# Side-chain requirements of an antibody Fv against bacterial glutaredoxin

The site on this bacterial glutaredoxin posed a problem of mixed chemistry. Its helices, loops and strand placed acidic and polar side chains beside nonpolar ones, so a binder had to cover hydrophobic surface while compensating polar groups for the water they lost.

Target sequence: MSNQVTVFSTDTCPYCTMMKSFLEQNDVSYTEVNVQHDQAAANRLVQATGQMGVPQTNINGEWVLGFDPSRVTELLKA

Starting Fv: VH: QVKLQQSGAEFVKAGASVKLSCKTSGYSISNLNMHWVKQSPGQGLEWIGEINLILDRINYNQKFKGKATLTVDKSSSTAYMHLNSLTSEDSAVYYCTSRYFPDFSWGQGTTVTVSS VL: DIELTQSPLSLPVSLGDQASISCTSSQSPVDENEVPQLHWYLQKPGQSPKLLIYTVSNRYSGVPDRFSGSGSGTDFTLKISRVEAADLGIYFCSQRLDNLRTFGGGTKLEIK

Predicted starting complex, target first:
Amino acid sequence: MSNQVTVFSTDTCPYCTMMKSFLEQNDVSYTEVNVQHDQAAANRLVQATGQMGVPQTNINGEWVLGFDPSRVTELLKA
Amino acid sequence: QVKLQQSGAEFVKAGASVKLSCKTSGYSISNLNMHWVKQSPGQGLEWIGEINLILDRINYNQKFKGKATLTVDKSSSTAYMHLNSLTSEDSAVYYCTSRYFPDFSWGQGTTVTVSS
Amino acid sequence: DIELTQSPLSLPVSLGDQASISCTSSQSPVDENEVPQLHWYLQKPGQSPKLLIYTVSNRYSGVPDRFSGSGSGTDFTLKISRVEAADLGIYFCSQRLDNLRTFGGGTKLEIK
């Protein structure tokens, strides 16, 4: 099964780098949305999750706040 | 850096089975997504499948379903590929390969030669 | 299944030449996350294949900038601006779509 995965990030974000590396080493494709360069996306993110910090990752419609590889793994296995 | 050490050459008769190994070092095999690739005479490459213990994911190329079985032994940090019902078309070099960011590693290959 | 067709099958060059290798896919390799899953590997003589370019145009770590990848739709190209002896070997394009990975037939870069 394919997974729709979107990682919301900024230019300087160590935990965003860690999330992307985790996905890549597990051969999980993802779309990256850099909210530093896309104010509309930043606003939509805050409206969706109530939080401004990154990373935030959407997996098949479910949100993961921060760097949480265990939660990401749960959602990818669902 | 992940290092992948594959088992030695196999010389087997048609109809037999073989179990190829790929031992990992540098990182836990439980954290790797292990792929297997066949290189046929004439240099063609075919993806056989992948196994990932984190995601409980085993995927096979449909061509190799029933031919290949992928497993991992965590205690020995070794990935295995079992090939059954061998024919001359299975004679090839078989590679394991894995990525652990930022590294991308391939084993040295195992040559399987099937005689009639 | 996606078929990848490479051209030429053999590319004889002199050192210092520019080389260009084509990979045509039977359908677009853009995946469910809008990622173009088209990659290039180099297999040097006596060695296993190694990643060179990922996602059309991104050089893997340690790959010199004389290597460049480009393309869109179903047509993709790897270029080497100045061939060195270390660049000789067989180049493969590959893709992954629908949990299936396939490879092109290979292009052997060799000395005239």

All structures were computed, and every effect on binding is a prediction drawn from them, with nothing measured. Each mutant was compared with the baseline, the best design up to that point. Numbering is sequential along each chain; binder residues are marked VH or VL, and unmarked residues belong to the target.

## VH R57L

VH R57, which hydrogen-bonded to the backbone of N26, was replaced by leucine. The change was predicted to be harmless, and the baseline stood. Leucine made no steady contact, suggesting that the bond contributed little or was offset by new packing of VH I54 on F22.

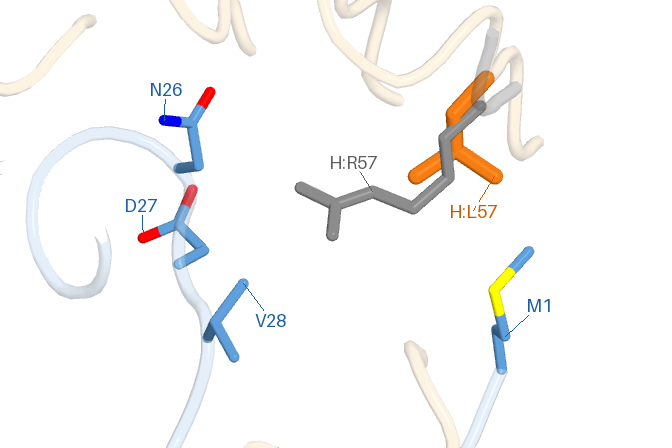
VH R57L near M1, N26, D27 and V28, with the old side chain gray, the new one orange and target residues blue. Throughout, dashed lines are the polar contacts of just the one model drawn; a bond that most other predictions lack is treated as absent in the text.

## VH R57D, VL V35P and VL R96H

VH R57 and VL R96 bonded to the backbones of N26 and D27, respectively, while VL V35 grazed S29 and Y30. Replacing them with aspartate, histidine and proline, in that order, was predicted to be very harmful. No reliable pose emerged, and no single replacement could be blamed.

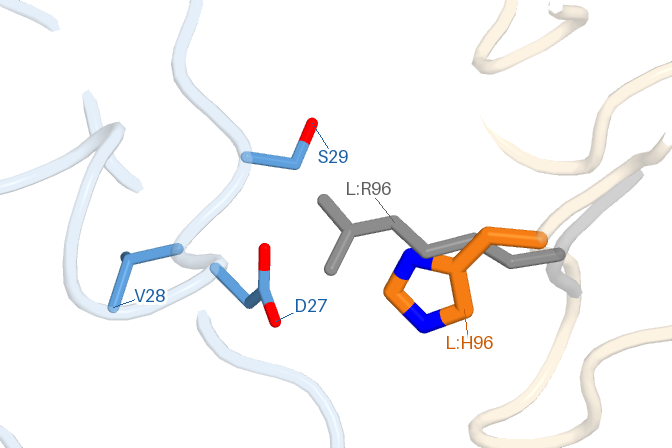
VL R96H near D27, V28 and S29, with the mutant laid onto the earlier pose.

## VH F101Y, VL E34F and VL R96H

Before these replacements, VH F101 rested against S21, VL E34 had no steady contact, and VL R96 bonded to the D27 backbone. The combination was predicted to be helpful and became the baseline. VH Y101 added a bond from its backbone to Q25, VL F34 packed against S29, and VL H96 kept the backbone bond while contacting D27 and V28. Broader coverage of this loop may have helped, although the three contributions could not be separated here.

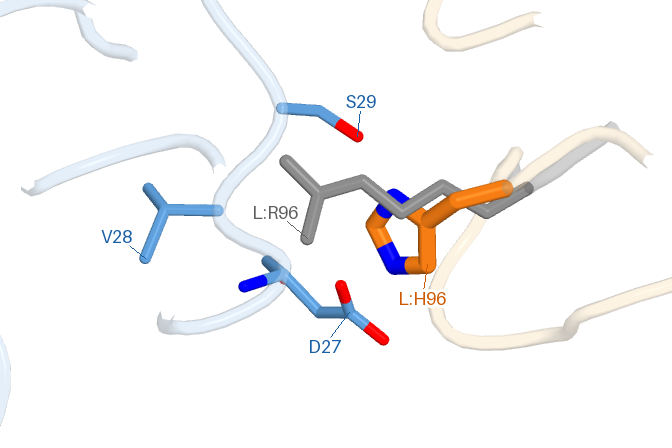
VL R96H near D27, V28 and S29, with the earlier binder laid onto the mutant's pose.

## VL V35I

VL V35 now shared a backbone hydrogen bond with Y30 and lay against Y30 and E32. Isoleucine, one carbon larger, was predicted to be harmful. The contacts were unchanged and did not explain the loss.

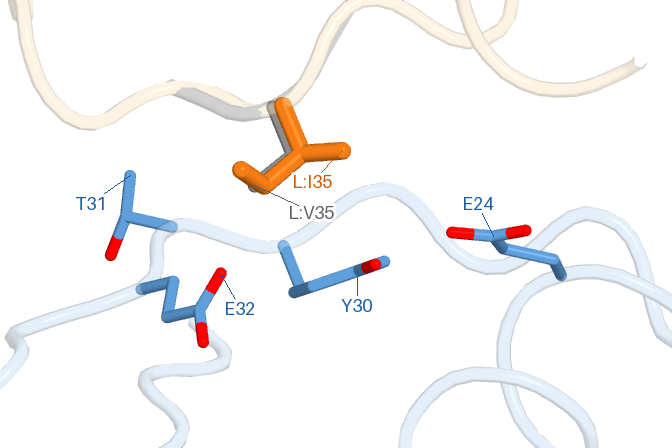
VL V35I beside E24, Y30, T31 and E32.

## VL F34E

VL F34, which covered S29, was returned to glutamate. This reversion was predicted to be harmful. The contact disappeared, the pose shifted, and VL N33 lost its backbone pairing with E32. The mutant isolated a contribution from phenylalanine, whose ring probably helped seat CDR-L1 along the target strand.

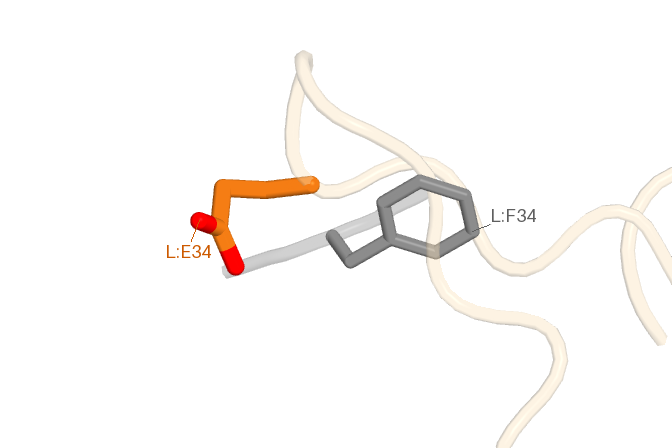
VL F34E, with the earlier binder laid onto the mutant's pose.

## VH I54L

In CDR-H2, VH I54 only brushed N26, T73 and K77. Its isomer leucine was predicted to be helpful and was carried forward. The new side chain packed against F22 and T73, and VL H96 gained a bond to S29. Branching farther from the backbone apparently fitted the helical surface better.

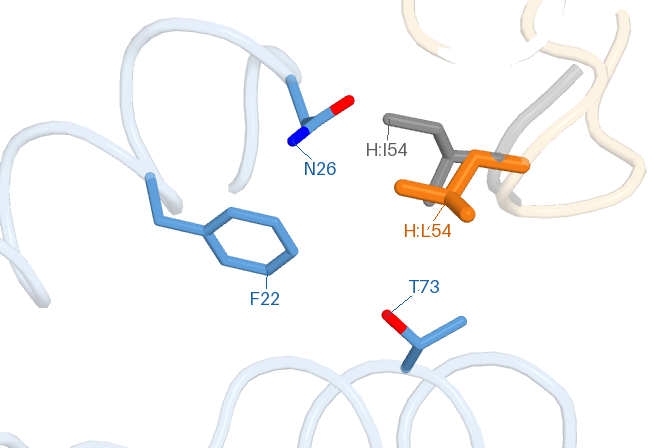
VH I54L beside F22, N26 and T73.

## VH Y101F, VL F34G and VL H96R

VH Y101 contacted S21 and Q25, VL F34 covered S29, and VL H96 bonded to D27 and S29. Together, the replacements were predicted to be harmful. Arginine gained a salt bridge to D27, but glycine made no steady contact and both backbone pairings of CDR-L1 with the strand were lost. Removal of the VL F34 ring was a plausible cause, though not isolated here.

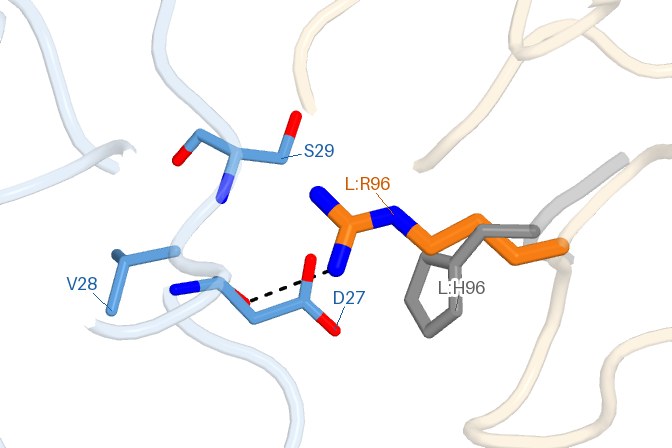
VL H96R near D27, V28 and S29, with the earlier binder laid onto the mutant's pose.

## VH H35N

VH H35 in CDR-H1 hydrogen-bonded to D27. Asparagine was predicted to be harmless there but was not adopted. It preserved the bond, so an amide seemed able to stand in for the imidazole.

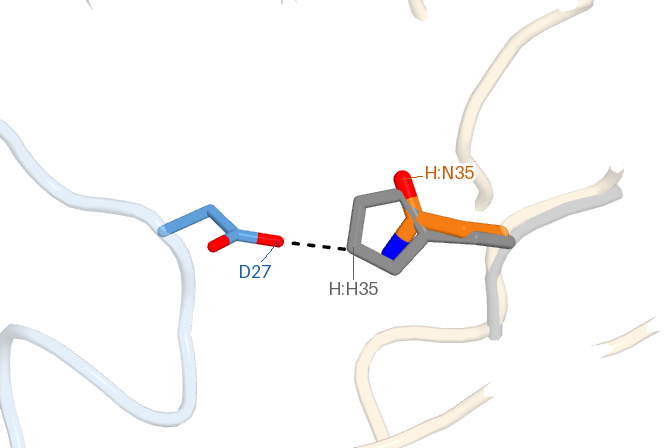
VH H35N beside D27.

## VH D56N

VH D56 made only marginal contact with K77 in this baseline. Neutralizing it to asparagine was predicted to make little difference, and aspartate stayed. The amide found no steady partner, implying that this charge added little.

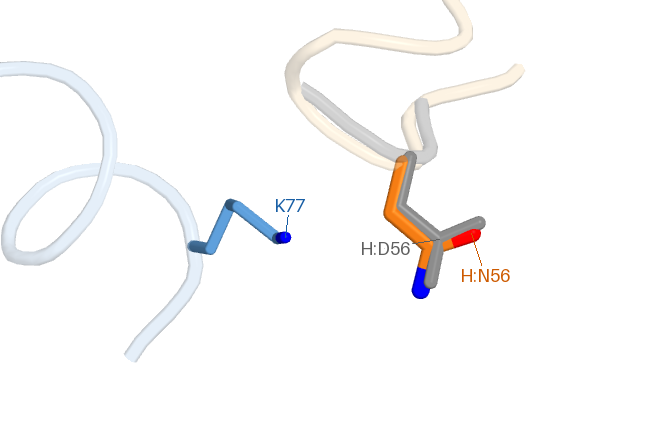
VH D56N beside K77.

## VH L55S

VH L55, nestled against T73 and L76, was exchanged for serine. The replacement was predicted to be severely harmful, and the mutant could not be placed on the target with confidence. A small hydroxyl side chain presumably could not supply the nonpolar packing of leucine.

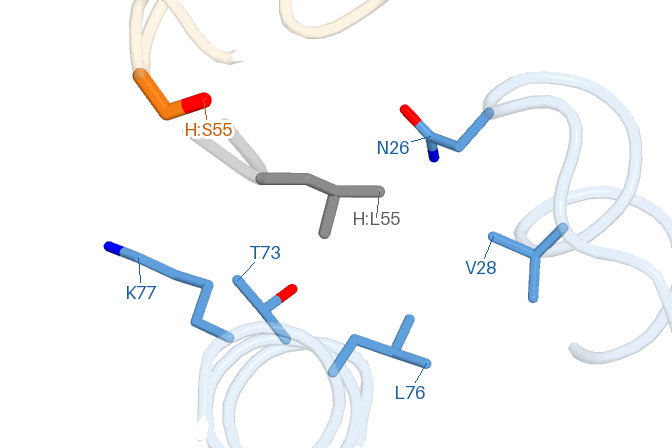
VH L55S near N26, V28, T73, L76 and K77, with the mutant laid onto the earlier pose.

## VH E50A

VH E50 held its negative charge close to that of D27. Truncation to alanine was predicted to be harmless, leaving the baseline unchanged. Alanine scarcely reached D27, and any relief of repulsion may have been cancelled by the hydrogen bonds lost from VH R57 to N26 and VL H96 to S29.

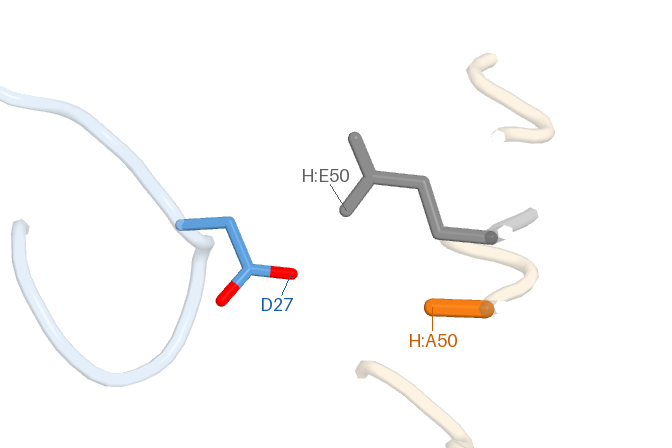
VH E50A beside D27.

## VL N99D

VL N99 in CDR-L3 skimmed M1 and S2. For aspartate the predicted effect was neutral, and it was not retained. It formed a hydrogen bond to S2, perhaps worth little at a chain terminus where water competes.

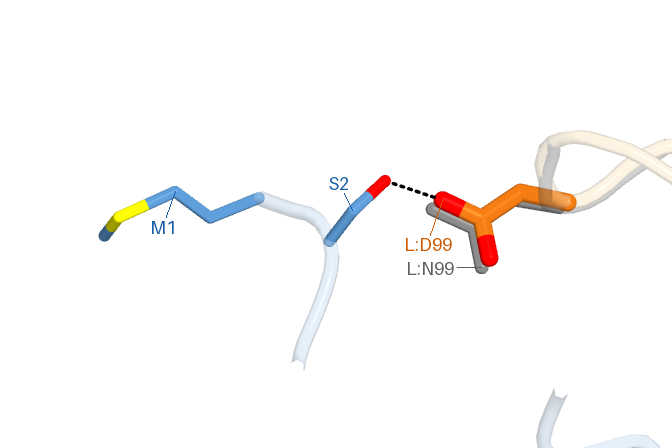
VL N99D beside M1 and S2.

## VH P102F

VH P102 in CDR-H3 had no steady contact with the target. Phenylalanine was predicted to be helpful and entered the baseline. Its ring lay against T17, M18 and S21, while VH Y101 gained contact with M18 and both VH R99 and VH Y101 bonded to S21. Covering more of the helix probably outweighed the hydrogen bonds lost by VH H35 and VL H96.

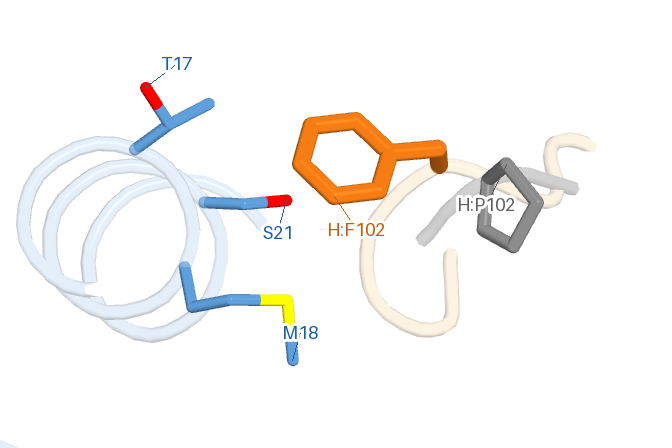
VH P102F beside T17, M18 and S21.

## VH R99V

VH R99 bonded to S21, formed a salt bridge with E24 and leaned on Q25. Valine in its place was predicted to be harmful. It retained only the Q25 contact, suggesting that the reach and charge of arginine mattered.

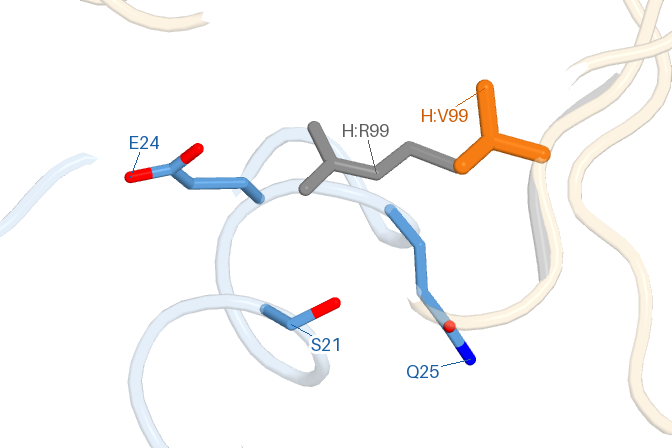
VH R99V beside S21, E24 and Q25.

## VH L55H

Histidine replaced VH L55, still in contact with T73 and L76. This was predicted to be very harmful and yielded no dependable pose. Taken with serine, the result suggested that the patch needed nonpolar character, which bulk alone could not replace.

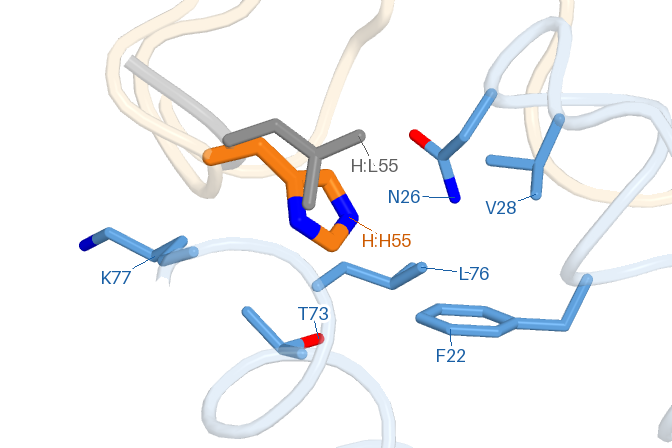
VH L55H near F22, N26, V28, T73, L76 and K77, with the mutant laid onto the earlier pose.

## VH F102W

VH F102, spanning T17, M18 and S21, was enlarged to tryptophan. The mutant was predicted to be harmless, and phenylalanine was kept. The indole touched the same three residues, so the smaller ring appeared sufficient.

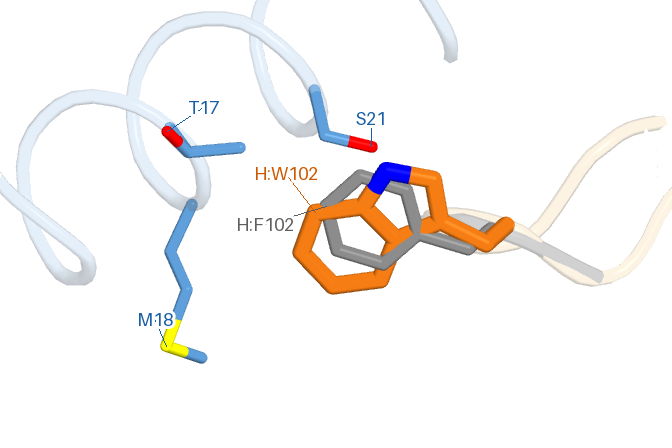
VH F102W beside T17, M18 and S21.

## VH R99L

Leucine was substituted for VH R99, the partner of S21, E24 and Q25. The replacement was predicted to be strongly harmful. Leucine held none of these contacts, and VH Y101 lost its packing on M18 and F22. That wider disturbance may explain why it fared worse than valine.

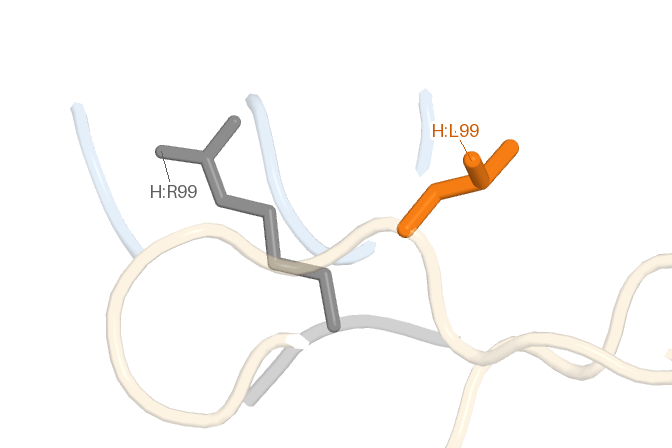
VH R99L, with the earlier binder laid onto the mutant's pose.

## VH Y100T

VH Y100 touched Q25 only lightly. Threonine at this position was predicted to be harmful. Its own contact was equally faint, but VH R99 and VH Y101 lost their bonds to S21, and the latter also left M18. Tyrosine may therefore have supported the shape of CDR-H3.

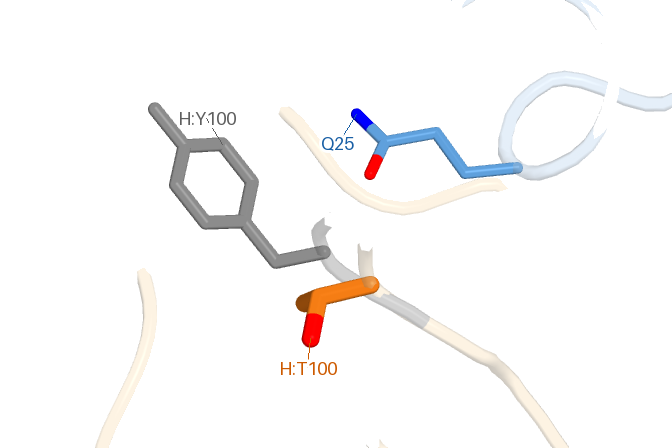
VH Y100T beside Q25.

## The final design and the preferences of the site

The best design carried VH I54L, VH F101Y, VH P102F, VL E34F and VL R96H. It was predicted to bind far better than the starting Fv, with a confidently modelled interface.

Final Fv: VH: QVKLQQSGAEFVKAGASVKLSCKTSGYSISNLNMHWVKQSPGQGLEWIGEINLLLDRINYNQKFKGKATLTVDKSSSTAYMHLNSLTSEDSAVYYCTSRYYFDFSWGQGTTVTVSS VL: DIELTQSPLSLPVSLGDQASISCTSSQSPVDENFVPQLHWYLQKPGQSPKLLIYTVSNRYSGVPDRFSGSGSGTDFTLKISRVEAADLGIYFCSQHLDNLRTFGGGTKLEIK

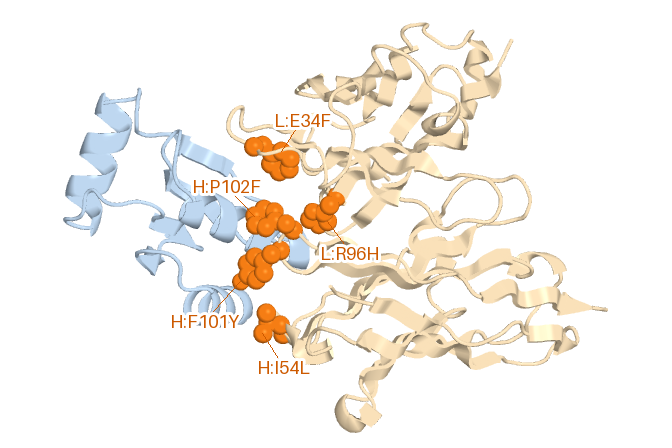
The final complex, with the target pale blue, the binder pale orange and side chains that differ from the start as orange spheres.

The predictions favored leucines at VH 54 and VH 55 against F22, T73 and L76. Along the helix from T17 to Q25, they favored arginine at VH 99 to pair with E24, a supporting tyrosine at VH 100 and an aromatic ring at VH 102. On the loop and strand, they favored phenylalanine at VL 34 and valine at VL 35. VH Y101 and VL H96 also carried contacts, although neither was tested alone.

The replacements to avoid were polar residues at VH 55, aliphatic ones at VH 99, threonine at VH 100, isoleucine at VL 35 and loss of the ring at VL 34. Single changes to the polar residues at VH 35, VH 50, VH 56, VH 57 and VL 99 made little predicted difference. Overall, the models rewarded added, well-fitted packing around an intact arginine anchor.